How does a binder grip a surface where charged and polar side chains sit among prolines and isoleucines? Covering nonpolar groups is favorable, but any polar group stripped of water needs a new partner. This site, on a polymerase nucleotidyl transferase domain-containing protein from Candidatus Collierbacteria, poses that problem across helices, strands and loops.

The target: MVKKTIKPNILKLVKQYGQLVKHKWPVDQVILFGSQAKGTTHEWSDIDICIVSPQFGKDFFDEKSQLRRLTDKISSKIEPTPMNPIALQSKYNTLSTEIRKYGIEVKI

The starting binder, a nanobody: EVQLVESGGGLVQAGGSLGLSCSASGLILSLGKDGWYRQAPGKQREFVARIYTDGSTAYADTVKGRFTISRDNAKNTVYLQMNSLKPEDTAVYYCSSLVNIPNLYWGQGTLVTVSS

The predicted pose of the binder on its target:
């Protein structure tokens, strides 16, 4: 059985970033997705992290911008995506579908 | 089979108080991110309150200071205490629990009507 695994150094960065984000927003989930979660990437690719909060969904660009400003303290490779938990359930959103299928939740 | 069952809804005068309960079977609420949402006629379902596995809480701006979410782990039950109720709080209130990617579970809802 092939099991999805996160490299230890990536997991550490994701946990550090998630903890930093929790200082500003309530966080339901931190989910690694994209090539890092699929194991289909070069190891220096972006670290795609979905931050699920019940308070996101008001202004995506502002929310994403605020999340990106926090990456400076952790790693410039982190690419954060804000997500509302209801939007994550949407069957009509390609990104939500990818996250549900391949995403790896990281406990913070 | 997961089941979330709300109770405590009813008619209350503006300025009054009401307590809602949500009992769960088929899952352990203390392992999830539990919450309350509401839906008024003709509106989208909106976030009200969340309680996390570590006991921390979050609220929508419209209810902060008036509503309190809590959880009794022994009873596998989450509560919403609603004070200083306004007619704008009239809605069907839904219990929710987020356990795994992407399992957001819902109850059937309980109607709260706040009369002026």
């Amino acid at each position: 059985m092939v099991k999805k695994t996160i490299k230890p150094n990536i997991l550490k960065l994701v946990k550090q970033y998630g903890q930093l984000v929790k200082h500003k927003w309530p966080v339901d989930q931190v989910i690694l997705f994209g090539s890092q979660a699929k194991g289909t990437t070069h190891e220096w690719s972006d670290i795609d992290i979905c931050i699920v909060s019940p308070q996101f969904g008001k202004d995506f660009f502002d929310e994403k911008s605020q999340l990106r400003r926090l990456t400076d303290k952790i790693s410039s490779k982190i690419e954060p995506t804000p997500m509302n938990p209801i939007a994550l359930q949407s069957k009509y959103n390609t990104l939500s579908t990818e996250i549900r299928k391949y995403g790896i939740e990281v406990k913070i | 089979e997961v089941q979330l069952v709300e109770s405590g809804g009813g008619l209350v005068q503006a300025g009054g108080s009401l307590g809602l309960s949500c009992s769960a079977s088929g899952l352990i609420l203390s392992l999830g991110k539990d919450g309350w949402y509401r839906q008024a006629p003709g509106k989208q379902r909106e976030f009200v309150a969340r309680i996390y596995t570590d006991g921390s809480t979050a609220y929508a701006d419209t209810v902060k200071g008036r509503f309190t979410i809590s959880r009794d782990n022994a009873k596998n039950t989450v509560y919403l205490q609603m004070n200083s109720l306004k007619p704008e709080d009239t809605a069907v209130y839904y219990c929710s629990s987020l356990v795994n990617i992407p399992n957001l579970y819902w109850g059937q809802g309980t109607l709260v009507t706040v009369s002026s």

Numbering runs sequentially along each chain, without an antibody scheme. Every structure and outcome here is a computed view of the interface, not a laboratory finding. Each variant carries substitutions in the binder and is compared with its parent, the incumbent, meaning the best design so far.

Does the variant with glycine in place of Leu104, in CDR3, outperform the starting design?

Result: No, it is predicted to bind far worse. Leucine rests against the target's helical Pro85, Ile86 and Gln89, whereas the glycine variant cannot be placed with confidence. Losing that nonpolar cover, and perhaps loosening the loop, probably explains the drop.

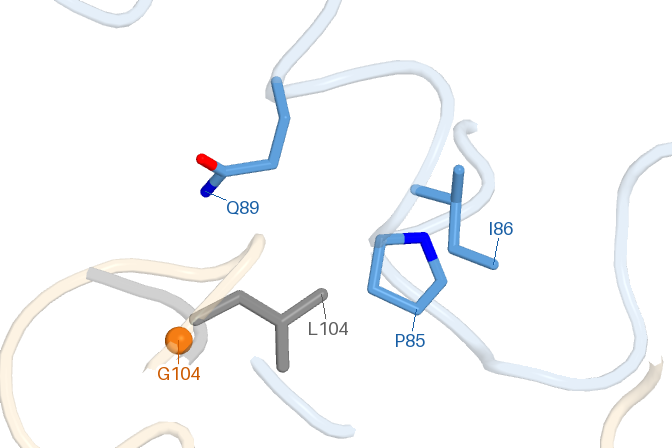
Glycine (orange) in place of Leu104 (gray), overlaid on the incumbent's pose, with target Pro85, Ile86 and Gln89 (blue). These views use one predicted model apiece and draw its polar contacts as dashes; the text goes by what most predictions agree on, which may be fewer bonds.

Which way does tyrosine in place of Ile101, also in CDR3, shift affinity?

Result: Downward; predicted affinity drops sharply. Isoleucine lies against target Ile31 and Glu105, and no reliable arrangement emerges with tyrosine. A long, flat ring may fit poorly where a compact branched chain sits.

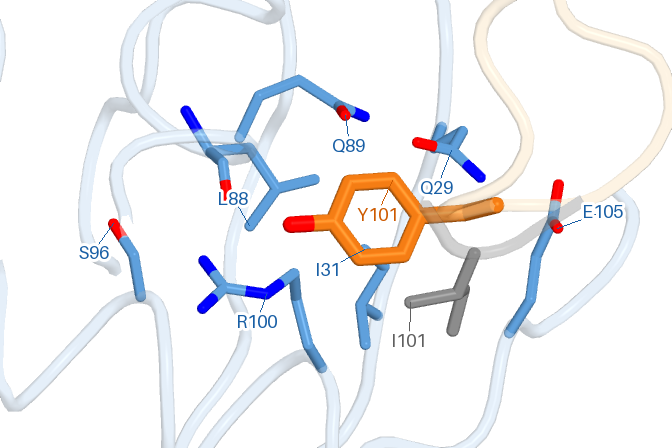
Tyrosine in place of Ile101, overlaid on the incumbent's pose, with target Ile31 and Glu105.

Would you expect tyrosine in place of Pro102, the next CDR3 residue, to destabilize the complex?

Result: No, predicted stability stays about the same, and the incumbent stands. Both residues touch target Arg100 and hydrogen-bond through their backbone to target Gln89. Tyrosine adds hydrogen bonds to the backbone of target Ile99 and Gly103, but these may merely replace bonds to water.

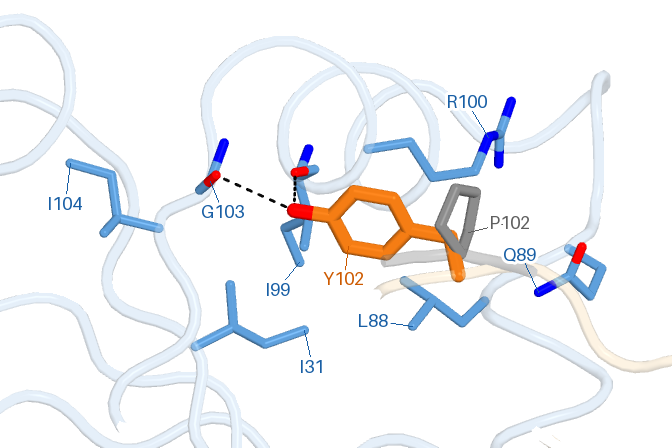
Tyrosine in place of Pro102, with target Gln89, Ile99, Arg100 and Gly103.

Does a CDR3 with proline in place of Asn103 and glutamate in place of Leu104 outperform the incumbent's?

Result: No, modelled binding is much weaker. Asn103 only grazes target Gln89, while Leu104 covers the helical patch; the variant's position is uncertain. A charge beside target Pro85 and Ile86 could be costly, as could proline's backbone constraint, and we cannot separate the two.

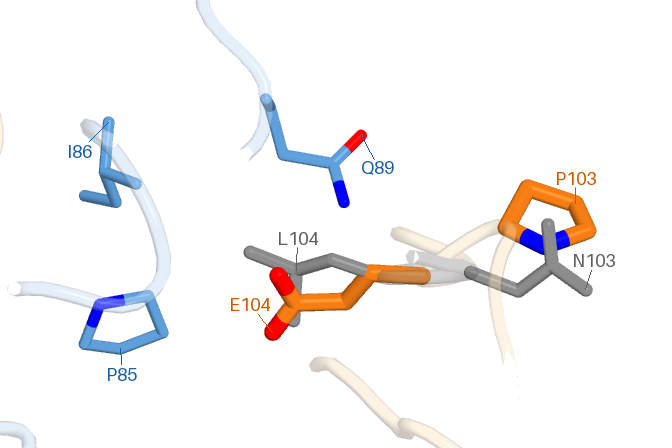
Proline in place of Asn103 and glutamate in place of Leu104, overlaid on the incumbent's pose, with target Pro85, Ile86 and Gln89.

In which direction does tyrosine in place of Leu98, in CDR3, move affinity?

Result: Steeply downward, by prediction. Leucine sits against Asp28 and Gln29 on a target strand. Tyrosine yields no trustworthy placement, which suggests too little room for its ring.

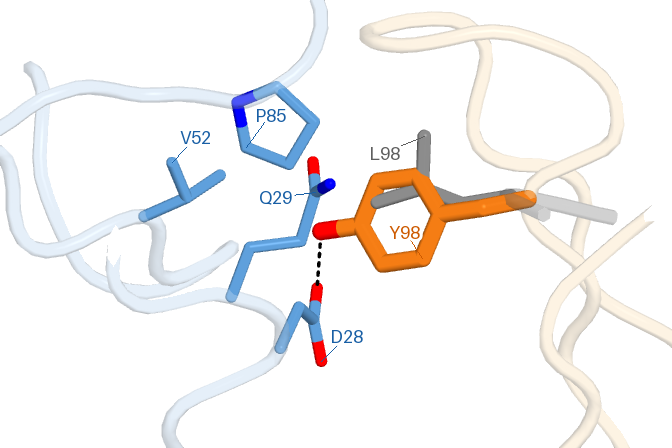
Tyrosine in place of Leu98, with target Asp28, Gln29 and Pro85.

Would proline in place of Ile101, with threonine in place of Pro102, destabilize the complex?

Result: Yes, the predicted destabilization is large. The original pair reaches target Ile31, Glu105, Gln89 and Arg100; the new pair's contacts are unresolved. Proline removes isoleucine's branched chain and backbone NH, a plausible cost, but neither substitution is isolated.

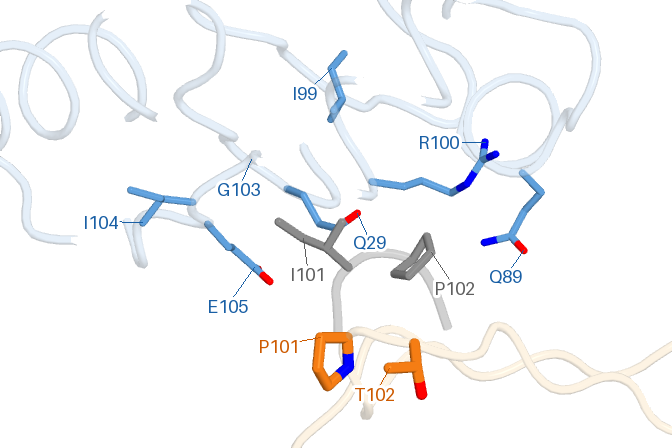
Proline in place of Ile101 and threonine in place of Pro102, overlaid on the incumbent's pose, with target Gln89, Arg100 and Glu105.

Does leucine in place of Tyr52, in CDR2, improve on the incumbent?

Result: No, it is predicted to underperform badly. Tyrosine spans target Pro26, Val27 and Asp28 and hydrogen-bonds to that aspartate. The leucine variant finds no convincing fit, perhaps because this stretch needs both a broad ring and a polar tip.

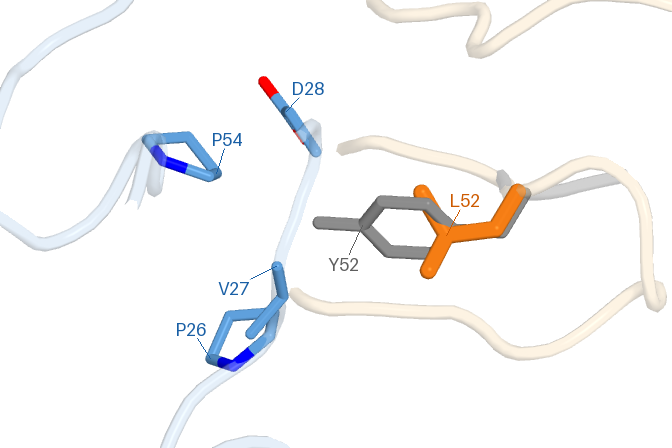
Leucine in place of Tyr52, overlaid on the incumbent's pose, with target Pro26, Val27 and Asp28.

Where does affinity go with tyrosine in place of Ala58, in CDR2, and histidine in place of Pro102?

Result: Upward; predicted affinity rises, and both substitutions enter the new incumbent. Alanine reaches only target Pro26, whereas tyrosine also covers target Pro54 and Gln55 and hydrogen-bonds to the latter. Binder Tyr59 loses its backbone bond to that glutamine.

Histidine trades proline's contacts for a hydrogen bond to the backbone of target Arg100, while binder Ile101 takes over the backbone bond to target Gln89 and meets target Gly103. An aromatic ring against prolines is an attractive explanation, but either substitution could contribute.

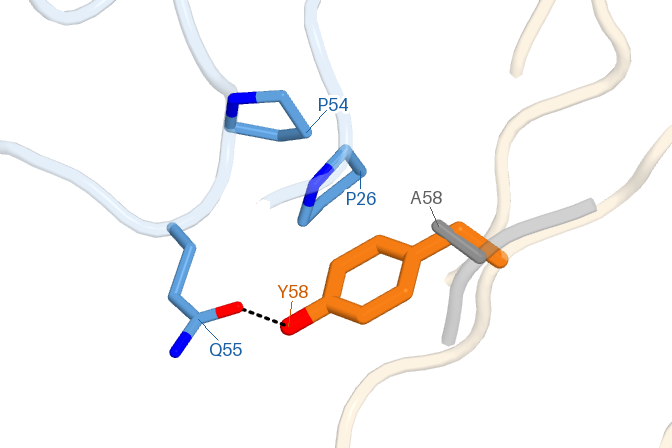
Tyrosine in place of Ala58, with target Pro26, Pro54 and Gln55.

Would you expect leucine in place of Tyr52 and phenylalanine in place of Tyr58 to destabilize this complex?

Result: Yes, computed stability falls greatly. The hydroxyls available to target Asp28 and Gln55 both disappear, and no dependable binding geometry remains. Leucine at 52 already fares badly alone, so we learn little about phenylalanine.

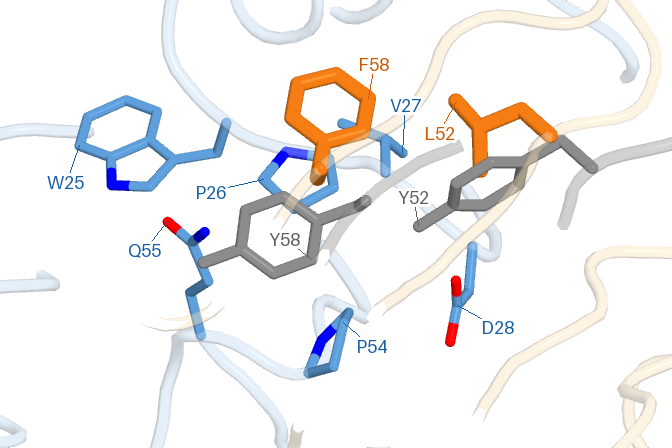
Leucine in place of Tyr52 and phenylalanine in place of Tyr58, with target Pro26, Asp28 and Gln55.

Does tyrosine in place of Lys33, in CDR1, with alanine in place of Tyr58, outperform the incumbent?

Result: No, expected binding is far poorer. Lysine forms a salt bridge with target Glu105, and touches target Asp28 and bonds to its backbone. The variant has no clear orientation. Lost charge pairing may matter, but so may removing the ring from target Pro54 and Gln55.

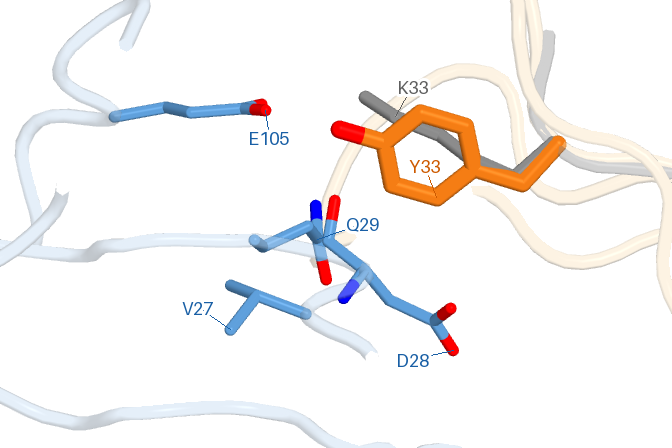
Tyrosine in place of Lys33, overlaid on the incumbent's pose, with target Asp28 and Glu105.

Which way do leucine in place of Tyr58 and glutamine in place of Leu104 shift affinity?

Result: Far downward, in the prediction. Leucine cannot reproduce tyrosine's hydrogen bond to target Gln55, and glutamine brings a polar amide where Leu104 meets target Ile86 and Gln89. Either could hurt; the new contacts are too uncertain to tell.

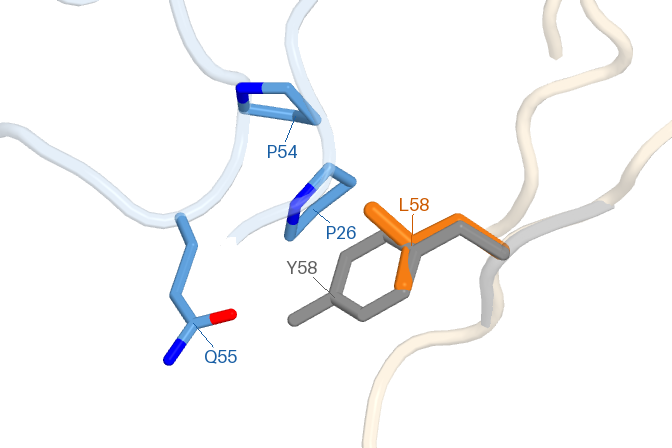
Leucine in place of Tyr58, overlaid on the incumbent's pose, with target Pro26, Pro54 and Gln55.

Would phenylalanine in place of Leu104 destabilize the complex?

Result: No, it is predicted to stabilize it, and this variant becomes the incumbent. Leucine touches target Ile86 and Gln89; phenylalanine touches target Pro85 and Gln89. That exchange alone does not explain the gain, though a broader nonpolar face may suit the proline ring.

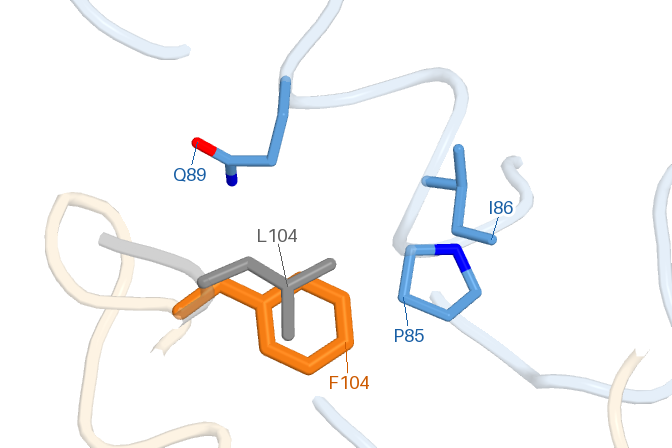
Phenylalanine in place of Leu104, with target Pro85, Ile86 and Gln89.

Does histidine in place of Tyr52, with valine in place of Leu98, beat the incumbent?

Result: No, predicted binding falls far short. Both original residues press on target Asp28 and its neighbors, and the variant lacks a credible placement. The shorter replacements may fail to reach that stretch, though the blame cannot be divided.

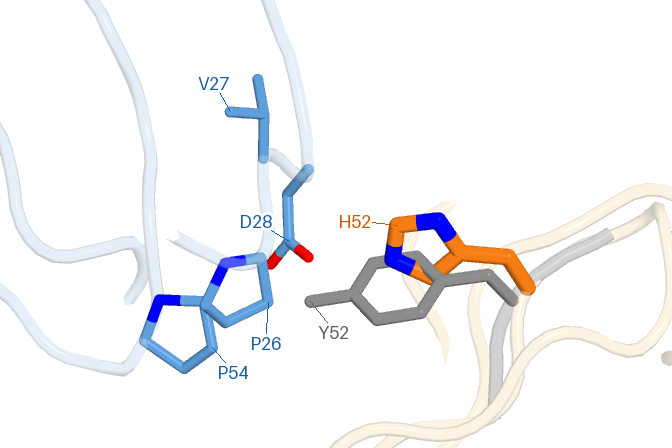
Histidine in place of Tyr52, with target Pro26, Val27 and Asp28.

How does affinity move with arginine in place of Ile101?

Result: Downward; the computed loss is large. Isoleucine now nestles among target Ile31, Ile99, Arg100 and Gly103, its backbone bonding to target Glu105. Arginine leaves the geometry in doubt. Despite the nearby glutamate, a long charged chain probably suits this snug site poorly.

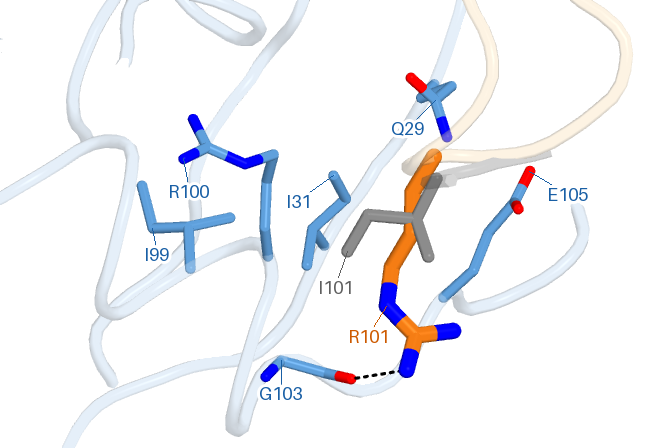
Arginine in place of Ile101, with target Ile31, Ile99, Arg100 and Glu105.

Would you expect isoleucine in place of Leu98 and threonine in place of His102 to destabilize the complex?

Result: No, modelled stability improves, and both are carried forward. Isoleucine keeps the contacts with target Asp28 and Gln29 and adds target Pro85. Threonine leans on target Arg100 as histidine does, and binder Ile101 gains contact with target Ile104. Different branching at 98 may tighten the fit, but neither substitution is tested alone.

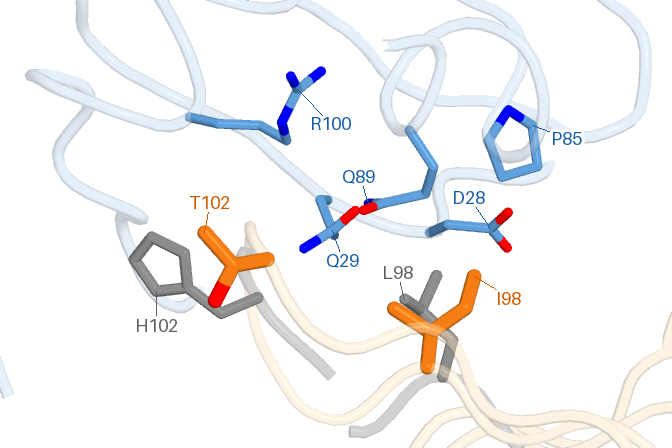
Isoleucine in place of Leu98 and threonine in place of His102, with target Asp28, Gln29, Pro85 and Arg100.

Does arginine in place of both Tyr52 and Tyr58 outperform the incumbent?

Result: No, it is predicted to bind much more weakly. The tyrosines cover target Pro26, Val27 and Pro54 and bond to target Asp28 and Gln55; the variant gives no well-defined complex. Positive charge near the aspartate apparently cannot replace the pair of rings.

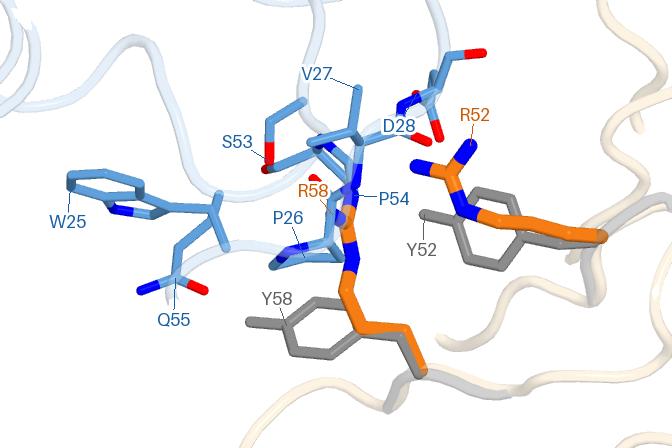
Arginine in place of Tyr52 and Tyr58, with target Pro26, Asp28, Pro54 and Gln55.

The best design overall carries tyrosine in place of Ala58, isoleucine in place of Leu98, threonine in place of Pro102 and phenylalanine in place of Leu104. It is predicted to bind far better than the start, with a confidently modelled interface.

Its sequence: EVQLVESGGGLVQAGGSLGLSCSASGLILSLGKDGWYRQAPGKQREFVARIYTDGSTYYADTVKGRFTISRDNAKNTVYLQMNSLKPEDTAVYYCSSIVNITNFYWGQGTLVTVSS

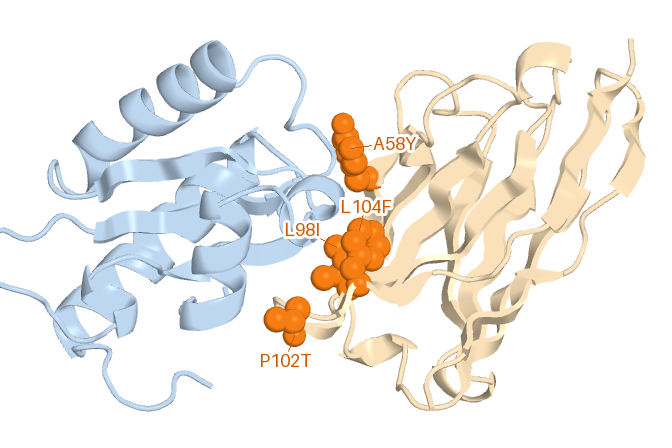
The final complex, with the target pale blue, the binder pale orange and side chains that differ from the start as orange spheres.

So what does this target want from a binder? The predictions favor tyrosines at binder positions 52 and 58, offering rings to the target's loop prolines and hydrogen bonds to its Asp28 and Gln55. In CDR3 they favor branched nonpolar residues at 98 and 101, and phenylalanine at 104 against the helical patch. Position 102 appears tolerant.

Around these, binder Lys33 and Arg50 pair with target Glu105 and Asp28, respectively. Framework Tyr37 and Trp106 cover target Ile86, and framework Phe47 meets target Pro54, though none of these supporting positions is tested alone.

The predictions disfavor tyrosine at binder position 98, tyrosine or arginine at 101, glycine at 104 and leucine at 52. Paired substitutions also caution, less conclusively, against polar side chains at 104 and other replacements for Tyr52.